# Reading the interface between a minibinder and a RelE/ParE family toxin

The surface this binder covers is built mainly from two helical stretches of the target and the short, proline-containing turn between them. Nonpolar side chains run through the middle, with acidic and basic groups around them, and a strand arginine and a loop tyrosine complete the patch. The target is a RelE/ParE family toxin from a type II toxin-antitoxin system of Yersiniaceae.

Target sequence: MDIFVTDDFDKFMKKNRIVDQKVCTAAHELAHGKHDGDLGGGVYKKRISLNRGKRGGARSIVAFKRGHHQYFVDGWLKNTVKQSGAKEINDDELATYRELARDFLAMPPEIIKRAIDSGYLREVKCDD

The binder is a 64-residue protein with four helices.

Starting design: MRTREEVIEIAKELAEEYMDYVNENGMEAHYSPEGRRILNEIESILSEHPGLDYLPIFLSLLGR

This is the structural model for those sequences.
């Protein structure tokens, strides 16, 4: 299973002290069909629990899954104050995520490799 | 000889054609003769100007 994080998601991980193992756990759960929302087009919402516990320890993330590849592209704090009564993911955001998933899956494999080499994507290595 | 900007625009059009082709034909399109032909065409047009690369071209199309 190949797991990638975008530069923006990597920044989110650092800001929120999310270690690679949390991504590995989420990826294995998603590979077994466990998620917190099937958003269509290979796009999934997943929650990650932080070891800090409490209501402030949950994060929502967006991942694309196709075959043995997963791409982690966005995340936010579940308990962060947001618009009252608003959807967690609005229709415009959902359309954007689906377009990104489509575009990532249409990328030449050579471009994905070069995106890793340039730092646009980071491969997450997971131990068994 | 085309300008740098004209080359970038042509490369973007070819990259969109490639991505559309993959979306219509699935993952095997990455390895098909037509897929490879389009990628070679992009590399050929970009070679007209030193320093141009197809990574930024494709990255600019994410989320289009």
């Amino acid at each position: 299973m190949d797991i990638f994080v975008t530069d923006d998601f990597d920044k989110f991980m650092k800001k929120n002290r999310i270690v690679d193992q949390k991504v590995c756990t989420a990826a294995h759960e998603l590979a077994h069909g466990k998620h917190d929302g099937d958003l269509g087009g290979g796009v999934y919402k997943k929650r990650i629990s932080l070891n800090r516990g409490k209501r402030g320890g949950a994060r929502s993330i967006v991942a694309f899954k196709r075959g043995h590849h997963q791409y982690f592209v966005d995340g936010w704090l579940k308990n962060t104050v947001k618009q009252s009564g608003a959807k967690e993911i609005n229709d415009d955001e959902l359309a954007t995520y689906r377009e990104l998933a489509r575009d990532f899956l249409a990328m030449p494999p050579e471009i994905i490799k070069r995106a890793i080499d340039s730092g646009y994507l980071r491969e997450v290595k997971c131990d068994d | 000889m085309r300008t740098r900007e004209e080359v970038i625009e042509i490369a973007k059009e070819l990259a969109e054609e490639y991505m559309d082709y993959v979306n219509e034909n699935g993952m095997e399109a990455h390895y098909s003769p037509e897929g490879r032909r389009i990628l070679n065409e992009i590399e050929s047009i970009l070679s007209e100007h030193p320093g141009l690369d197809y990574l930024p071209i494709f990255l600019s199309l994410l989320g289009r």

All structures and binding effects described here are computed, and none has been measured. Every substitution is in the binder, and each round is built on, and compared with, the best design so far.

## Round 1: p.Tyr18Leu + p.Arg64Gly

Binder Tyr18, in helix 1, rests against target Pro108. The binder's last residue, Arg64, forms a salt bridge with target Asp103 while lying near the like charge of target Arg102. Grafting p.Tyr18Leu + p.Arg64Gly onto the starting design loosens its predicted grip on the target.

The variant cannot be placed reliably, so its contacts are unknown. Losing either the ring against proline or the salt bridge could be responsible, and the two effects cannot be separated. The starting design stays.

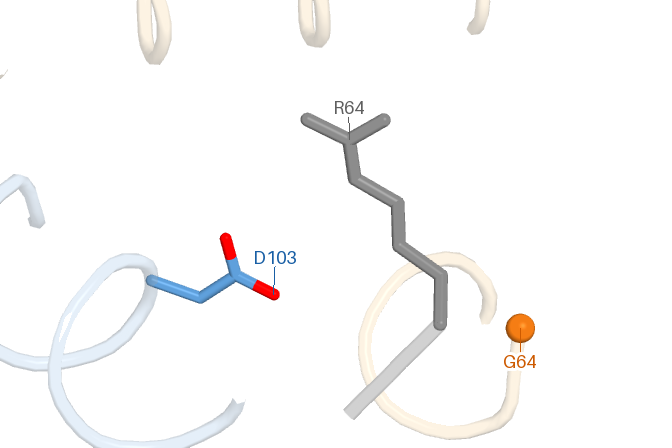
The p.Arg64Gly substitution beside target Asp103, with the old side chain gray, the new one orange and target residues blue, as in all the close-ups. In every panel, a dashed line is a polar contact in that particular model; only those that persist from model to model count as bonds in the text.

## Round 2: p.Glu16Arg + p.Leu39Phe

Binder Glu16, in helix 1, has no lasting contact with the target, while Leu39, in helix 3, leans on target Pro108. With p.Glu16Arg + p.Leu39Phe, the binder is predicted to grip the target better.

The new Arg16 pairs with target Asp103, despite the nearby positive charge of target Arg102, and Phe39 lies against target Glu110. Binder Met19 now reaches target Met107, and binder His30 trades its contacts with target Leu105, Ala106 and Met107 for Pro108. Both the charge reversal and the larger nonpolar surface may help, though neither is tested alone. Both substitutions are carried forward.

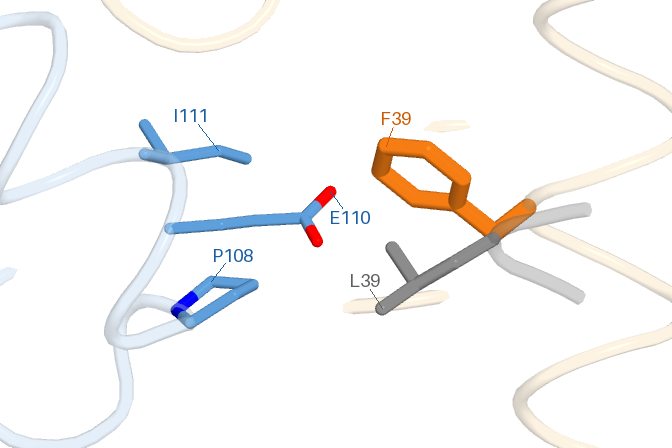
The p.Leu39Phe substitution with target Pro108, Glu110 and Ile111.

## Round 3: p.Arg16Lys

This substitution keeps the positive charge at binder position 16, where arginine bridges to target Asp103 near target Arg102. Against the best design so far, p.Arg16Lys is predicted to leave binding about the same.

The lysine finds no steady partner, but binder Arg64 takes up a salt bridge with target Asp103, alongside small packing shifts elsewhere. One basic residue may be covering for another. Arg16 is retained.

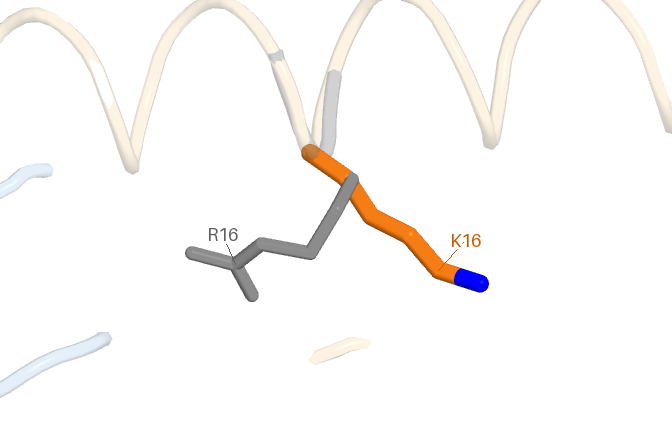
The p.Arg16Lys substitution, with the old binder laid onto the new pose and no target residue near enough to draw.

## Round 4: p.Leu55Trp

Binder Leu55, in helix 4, sits against target Ile111 and Arg114. If you make p.Leu55Trp, predicted binding drops sharply.

No dependable pose emerges. Tryptophan is still hydrophobic, so the likely problem is shape, with a broad, rigid indole fitting poorly where a compact leucine meets the target helix. The leucine stays.

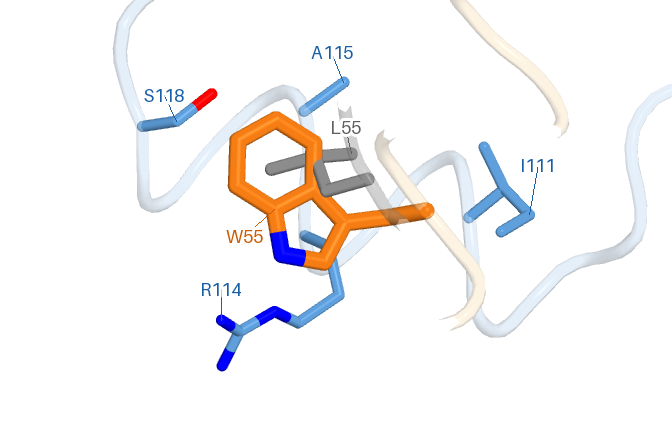
The p.Leu55Trp substitution with target Ile111, Arg114, Ala115 and Ser118.

## Round 5: p.Leu59Lys

One turn along helix 4, binder Leu59 contacts target Tyr120. The computed change in binding for p.Leu59Lys is a large decrease.

The modelled complex is too uncertain to read contacts from. Lysine probably offers the tyrosine a poorer packing surface, and its charge would be costly to shield from water. The substitution is dropped.

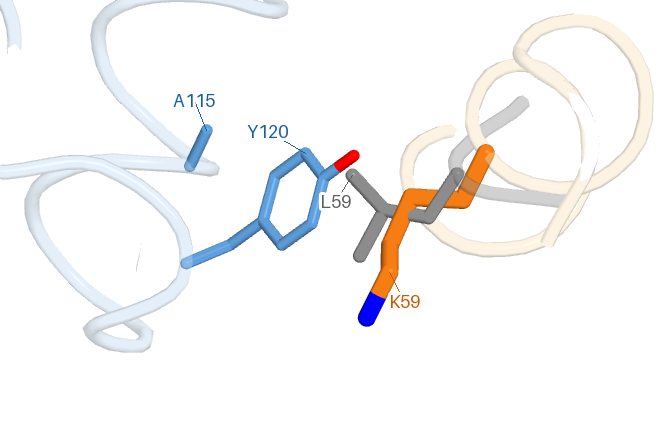
The p.Leu59Lys substitution with target Ala115 and Tyr120.

## Round 6: p.Val22Ile + p.Phe58Gln

Binder Val22, in helix 1, touches target Ala106, and Phe58, in helix 4, lies across target Met107 and Ile111. In the p.Val22Ile + p.Phe58Gln variant, predicted recognition of the target is far poorer.

The binder has no convincing placement. I suspect the polar amide that replaces an aromatic ring on a nonpolar patch, but isoleucine's extra carbon could also cause crowding, and this round cannot apportion the loss. Neither substitution is kept.

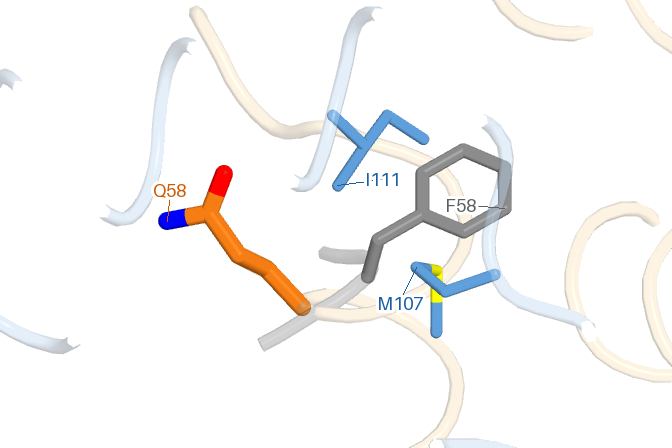
The p.Phe58Gln substitution with target Met107 and Ile111, the variant laid onto the earlier design's pose.

## Round 7: p.Leu55Met

Here binder Leu55, which contacts target Ile111 and Arg114, gives way to a nonpolar side chain of similar volume. Introducing p.Leu55Met into the best design so far greatly loosens its modelled grip.

There is no trustworthy pose, so contacts cannot explain so large an effect from so mild a change. Taken with the tryptophan result, it suggests that leucine's branched shape matters beyond its hydrophobicity. Leu55 remains.

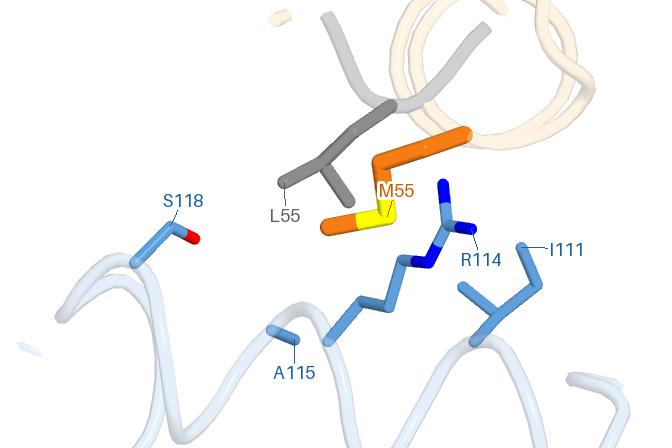
The p.Leu55Met substitution with target Ile111, Arg114, Ala115 and Ser118.

## Round 8: p.Asp53Arg

Binder Asp53, in the loop before helix 4, makes a salt bridge with target Arg114. With p.Asp53Arg, the binder is expected to hold the target far less well.

Its position on the target becomes uncertain. The simplest inference is electrostatic, since reversing the charge removes an attraction and would set one arginine against another. The aspartate is kept.

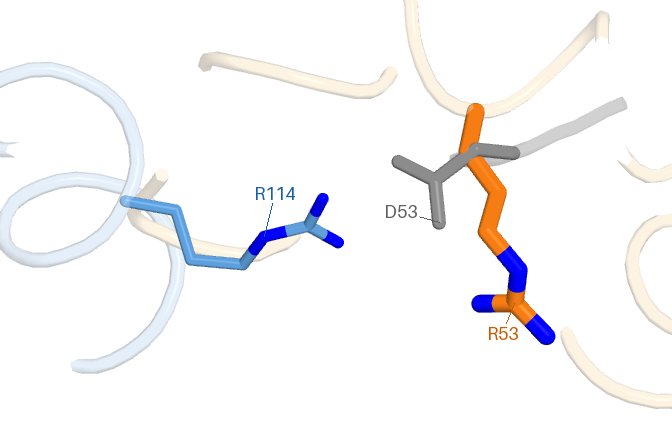
The p.Asp53Arg substitution with target Arg114, the variant laid onto the earlier design's pose.

## Round 9: p.Phe58Val

Binder Phe58, the ring covering target Met107 and Ile111, now changes on its own. Against the best design so far, p.Phe58Val is predicted to make a much poorer binder.

No reliable contacts can be assigned. Valine is nonpolar but short, and its beta branch suits a helix less well. Like the glutamine tried earlier, it lacks the broad hydrophobic face that probably lets phenylalanine span this patch. Phe58 stays.

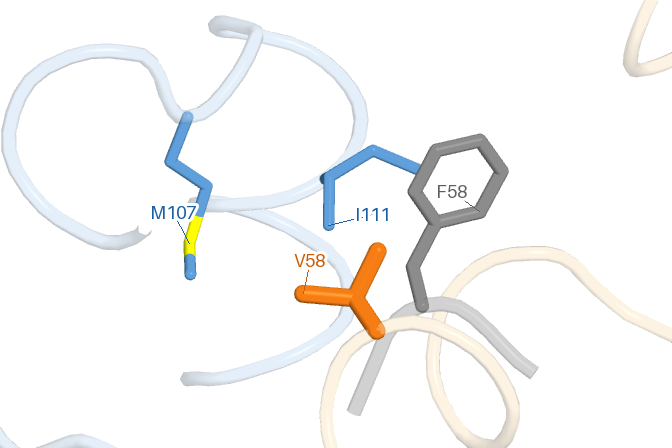
The p.Phe58Val substitution with target Met107 and Ile111.

## Round 10: p.Met27Val

Binder Met27, in helix 2, only grazes target Leu105 in the best design so far. If you make p.Met27Val, predicted binding goes up.

The valine makes no persistent contact in this model, so the contacts do not explain the gain. A long, flexible side chain may simply be awkward to accommodate here. Val27 is carried forward with Arg16 and Phe39.

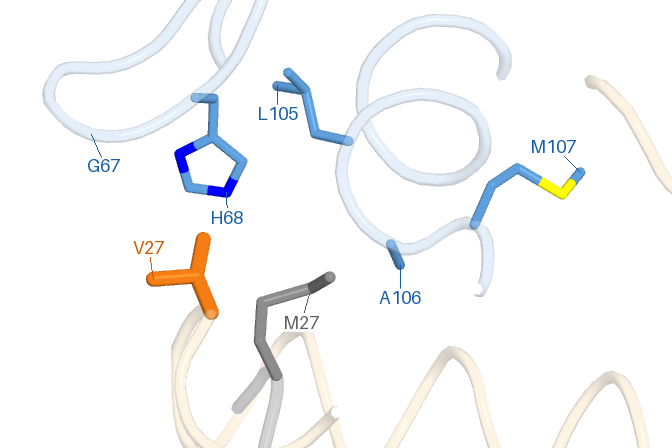
The p.Met27Val substitution with target Gly67, His68, Leu105, Ala106 and Met107.

## Round 11: p.Met19Asn + p.Val22Tyr

In binder helix 1, Met19 lies along target Asp103, Ala106 and Met107, and binder Val22 meets the same alanine. For p.Met19Asn + p.Val22Tyr, the computed effect on binding is a steep decrease.

The variant settles into no credible pose. Asparagine would withdraw nonpolar surface, while tyrosine may be too large where the helix approaches the target, and either or both could account for the loss. The pair is set aside.

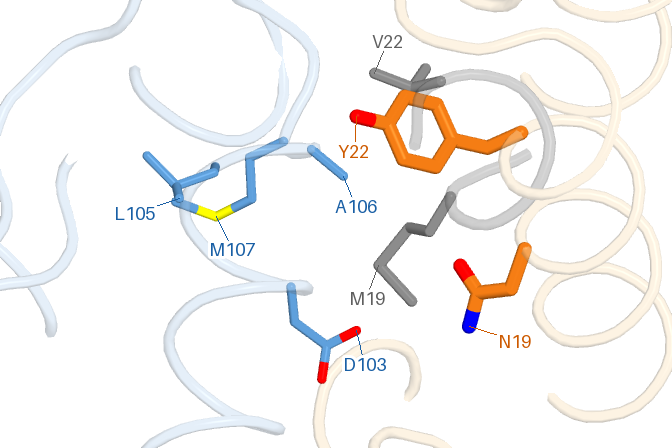
The p.Met19Asn + p.Val22Tyr substitutions with target Asp103, Leu105, Ala106 and Met107.

## Round 12: p.Tyr54Ala

Binder Tyr54, at the start of helix 4, spreads over target Glu110, Ile111 and Arg114. In the p.Tyr54Ala variant, recognition of the target is predicted to be better.

The alanine just brushes target Ile111 and Arg114, but helix 3 engages further: binder Phe39 reaches target Ile111, and binder Glu43 forms a salt bridge with target Arg114. Binder Met19 loses touch with target Met107. The tyrosine, for all its contacts, may have been obstructing more useful ones. Ala54 is carried forward.

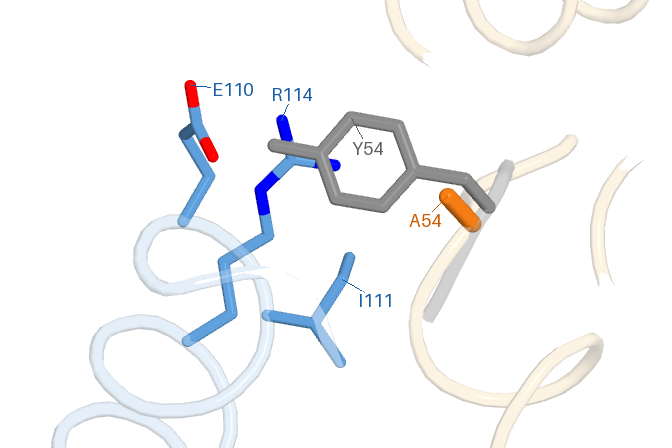
The p.Tyr54Ala substitution with target Glu110, Ile111 and Arg114.

## Round 13: p.Gly63Ser

Gly63, in the binder's C-terminal tail, hydrogen-bonds through its backbone to target Asp103. Adding p.Gly63Ser to the best design so far weakens its predicted grip.

The serine loses that bond and makes no stable contact in its place. Glycine can adopt backbone angles that other residues find costly, and the tail may need that freedom to reach the aspartate. The glycine stays.

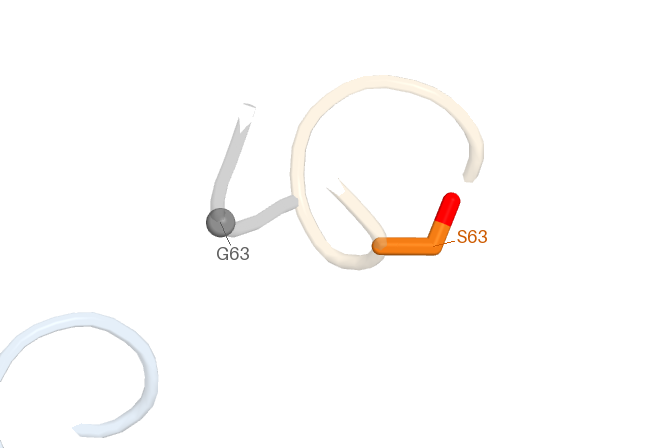
The p.Gly63Ser substitution, with the old binder laid onto the new pose and no target residue within drawing range.

## Round 14: p.Asn23Gln

Binder Asn23, in helix 1, hydrogen-bonds to target Arg66 and to the backbone of target Arg102, against which it also rests. With p.Asn23Gln, the binder is predicted to grip the target less well.

Glutamine keeps the interactions with target Arg102, touches target Ala106 and hydrogen-bonds to target Asp103, but loses the bond to Arg66. Binder His30 also regains contact with target Leu105 and Met107. The added contacts apparently do not make up for the lost one, which suggests that the shorter amide is better positioned. Asn23 is retained.

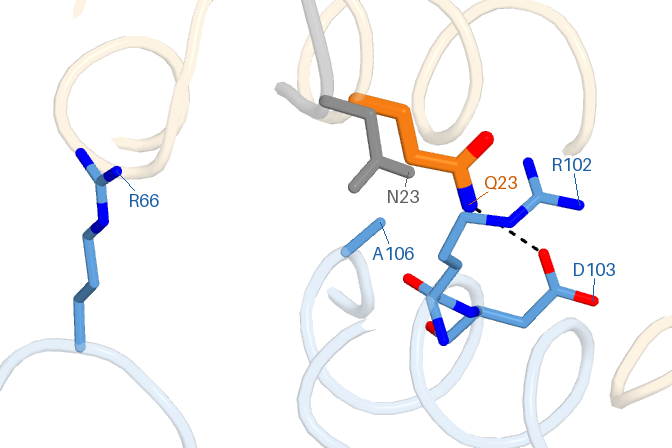
The p.Asn23Gln substitution with target Arg66, Arg102, Asp103 and Ala106.

## Round 15: p.Leu55Tyr + p.Leu62Phe

Binder Leu55 now contacts target Arg114 and Ala115, while Leu62, in the binder's tail, nestles against target Asp103, Phe104 and Met107. Against the best design so far, p.Leu55Tyr + p.Leu62Phe is predicted to give a far poorer binder.

Both rings keep those contacts. The tyrosine adds target Ile111 and a hydrogen bond to target Ser118, the phenylalanine adds target Leu100, and binder Met19 and His30 gain contacts too. However, the salt bridges from binder Arg16 to target Asp103 and from binder Glu43 to target Arg114 disappear. The extra bulk may reseat the binder unfavorably, though neither substitution can be singled out. Both leucines stay.

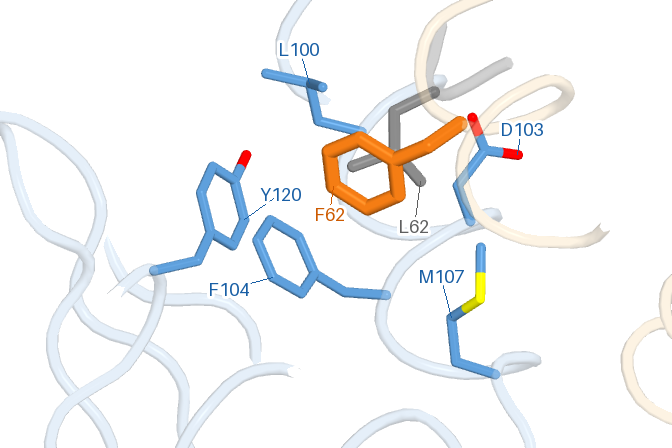
The p.Leu62Phe substitution with target Leu100, Asp103, Phe104, Met107 and Tyr120.

## Round 16: p.Met19Phe

Binder Met19, in helix 1, currently touches target Asp103 and Ala106. If you make p.Met19Phe, predicted binding stays about where it is.

The ring keeps those contacts and reaches target Met107, while binder Phe58 loses its contact with that methionine. This looks like an even trade, and Met19 is kept.

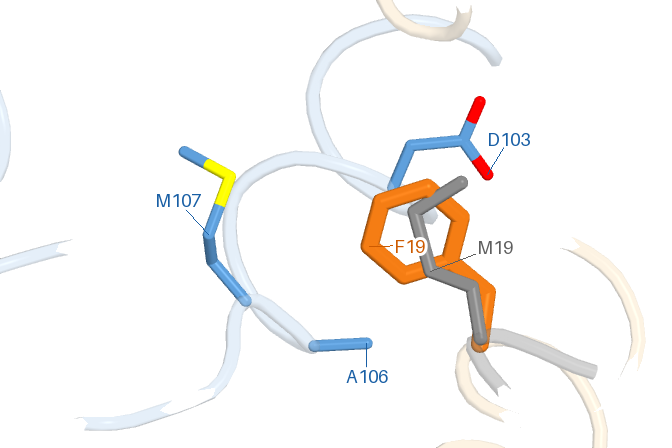
The p.Met19Phe substitution with target Asp103, Ala106 and Met107.

## The design with p.Glu16Arg + p.Met27Val + p.Leu39Phe + p.Tyr54Ala

The best design overall is the one from round 12. It carries these four substitutions, has a confidently modelled interface and is predicted to bind far better than the starting design.

Final design: MRTREEVIEIAKELAREYMDYVNENGVEAHYSPEGRRIFNEIESILSEHPGLDALPIFLSLLGR

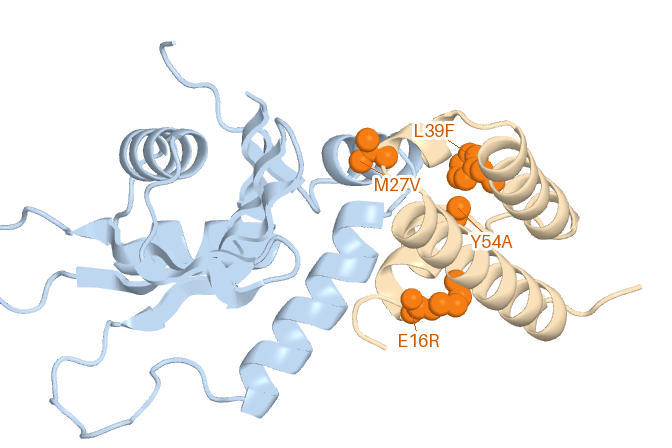
The whole final complex, with the target pale blue, the binder pale orange and the side chains that differ from the start as orange spheres.

## What this target wants from a binder

The predictions favor a closely fitted nonpolar face on binder helix 4: leucine at 55 against target Arg114 and Ala115, phenylalanine at 58 over target Met107, Pro108 and Ile111, and leucine at 59 against target Tyr120. Binder Tyr18, Val22, Phe39 and Leu62 extend the packing, although they are changed only in pairs and their individual worth is uncertain. Binder position 19 accepts methionine or phenylalanine.

Around that center, the models favor complementary polar groups. Binder Asp53 and Glu43 offer acids to target Arg114, while a basic side chain, Arg16 in this design, and the backbone of binder Gly63 meet target Asp103. Binder Asn23 supplies a short amide for target Arg66. At binder positions 27 and 54, the smaller valine and alanine are preferred to methionine and tyrosine.

On the binder, the predictions argue against positive charge at 53 or 59, reshaping Leu55, shrinking Phe58, lengthening Asn23 or replacing Gly63 with serine. They also discourage adding bulk merely to gain contacts, especially where an existing hydrogen bond or salt bridge is lost in exchange.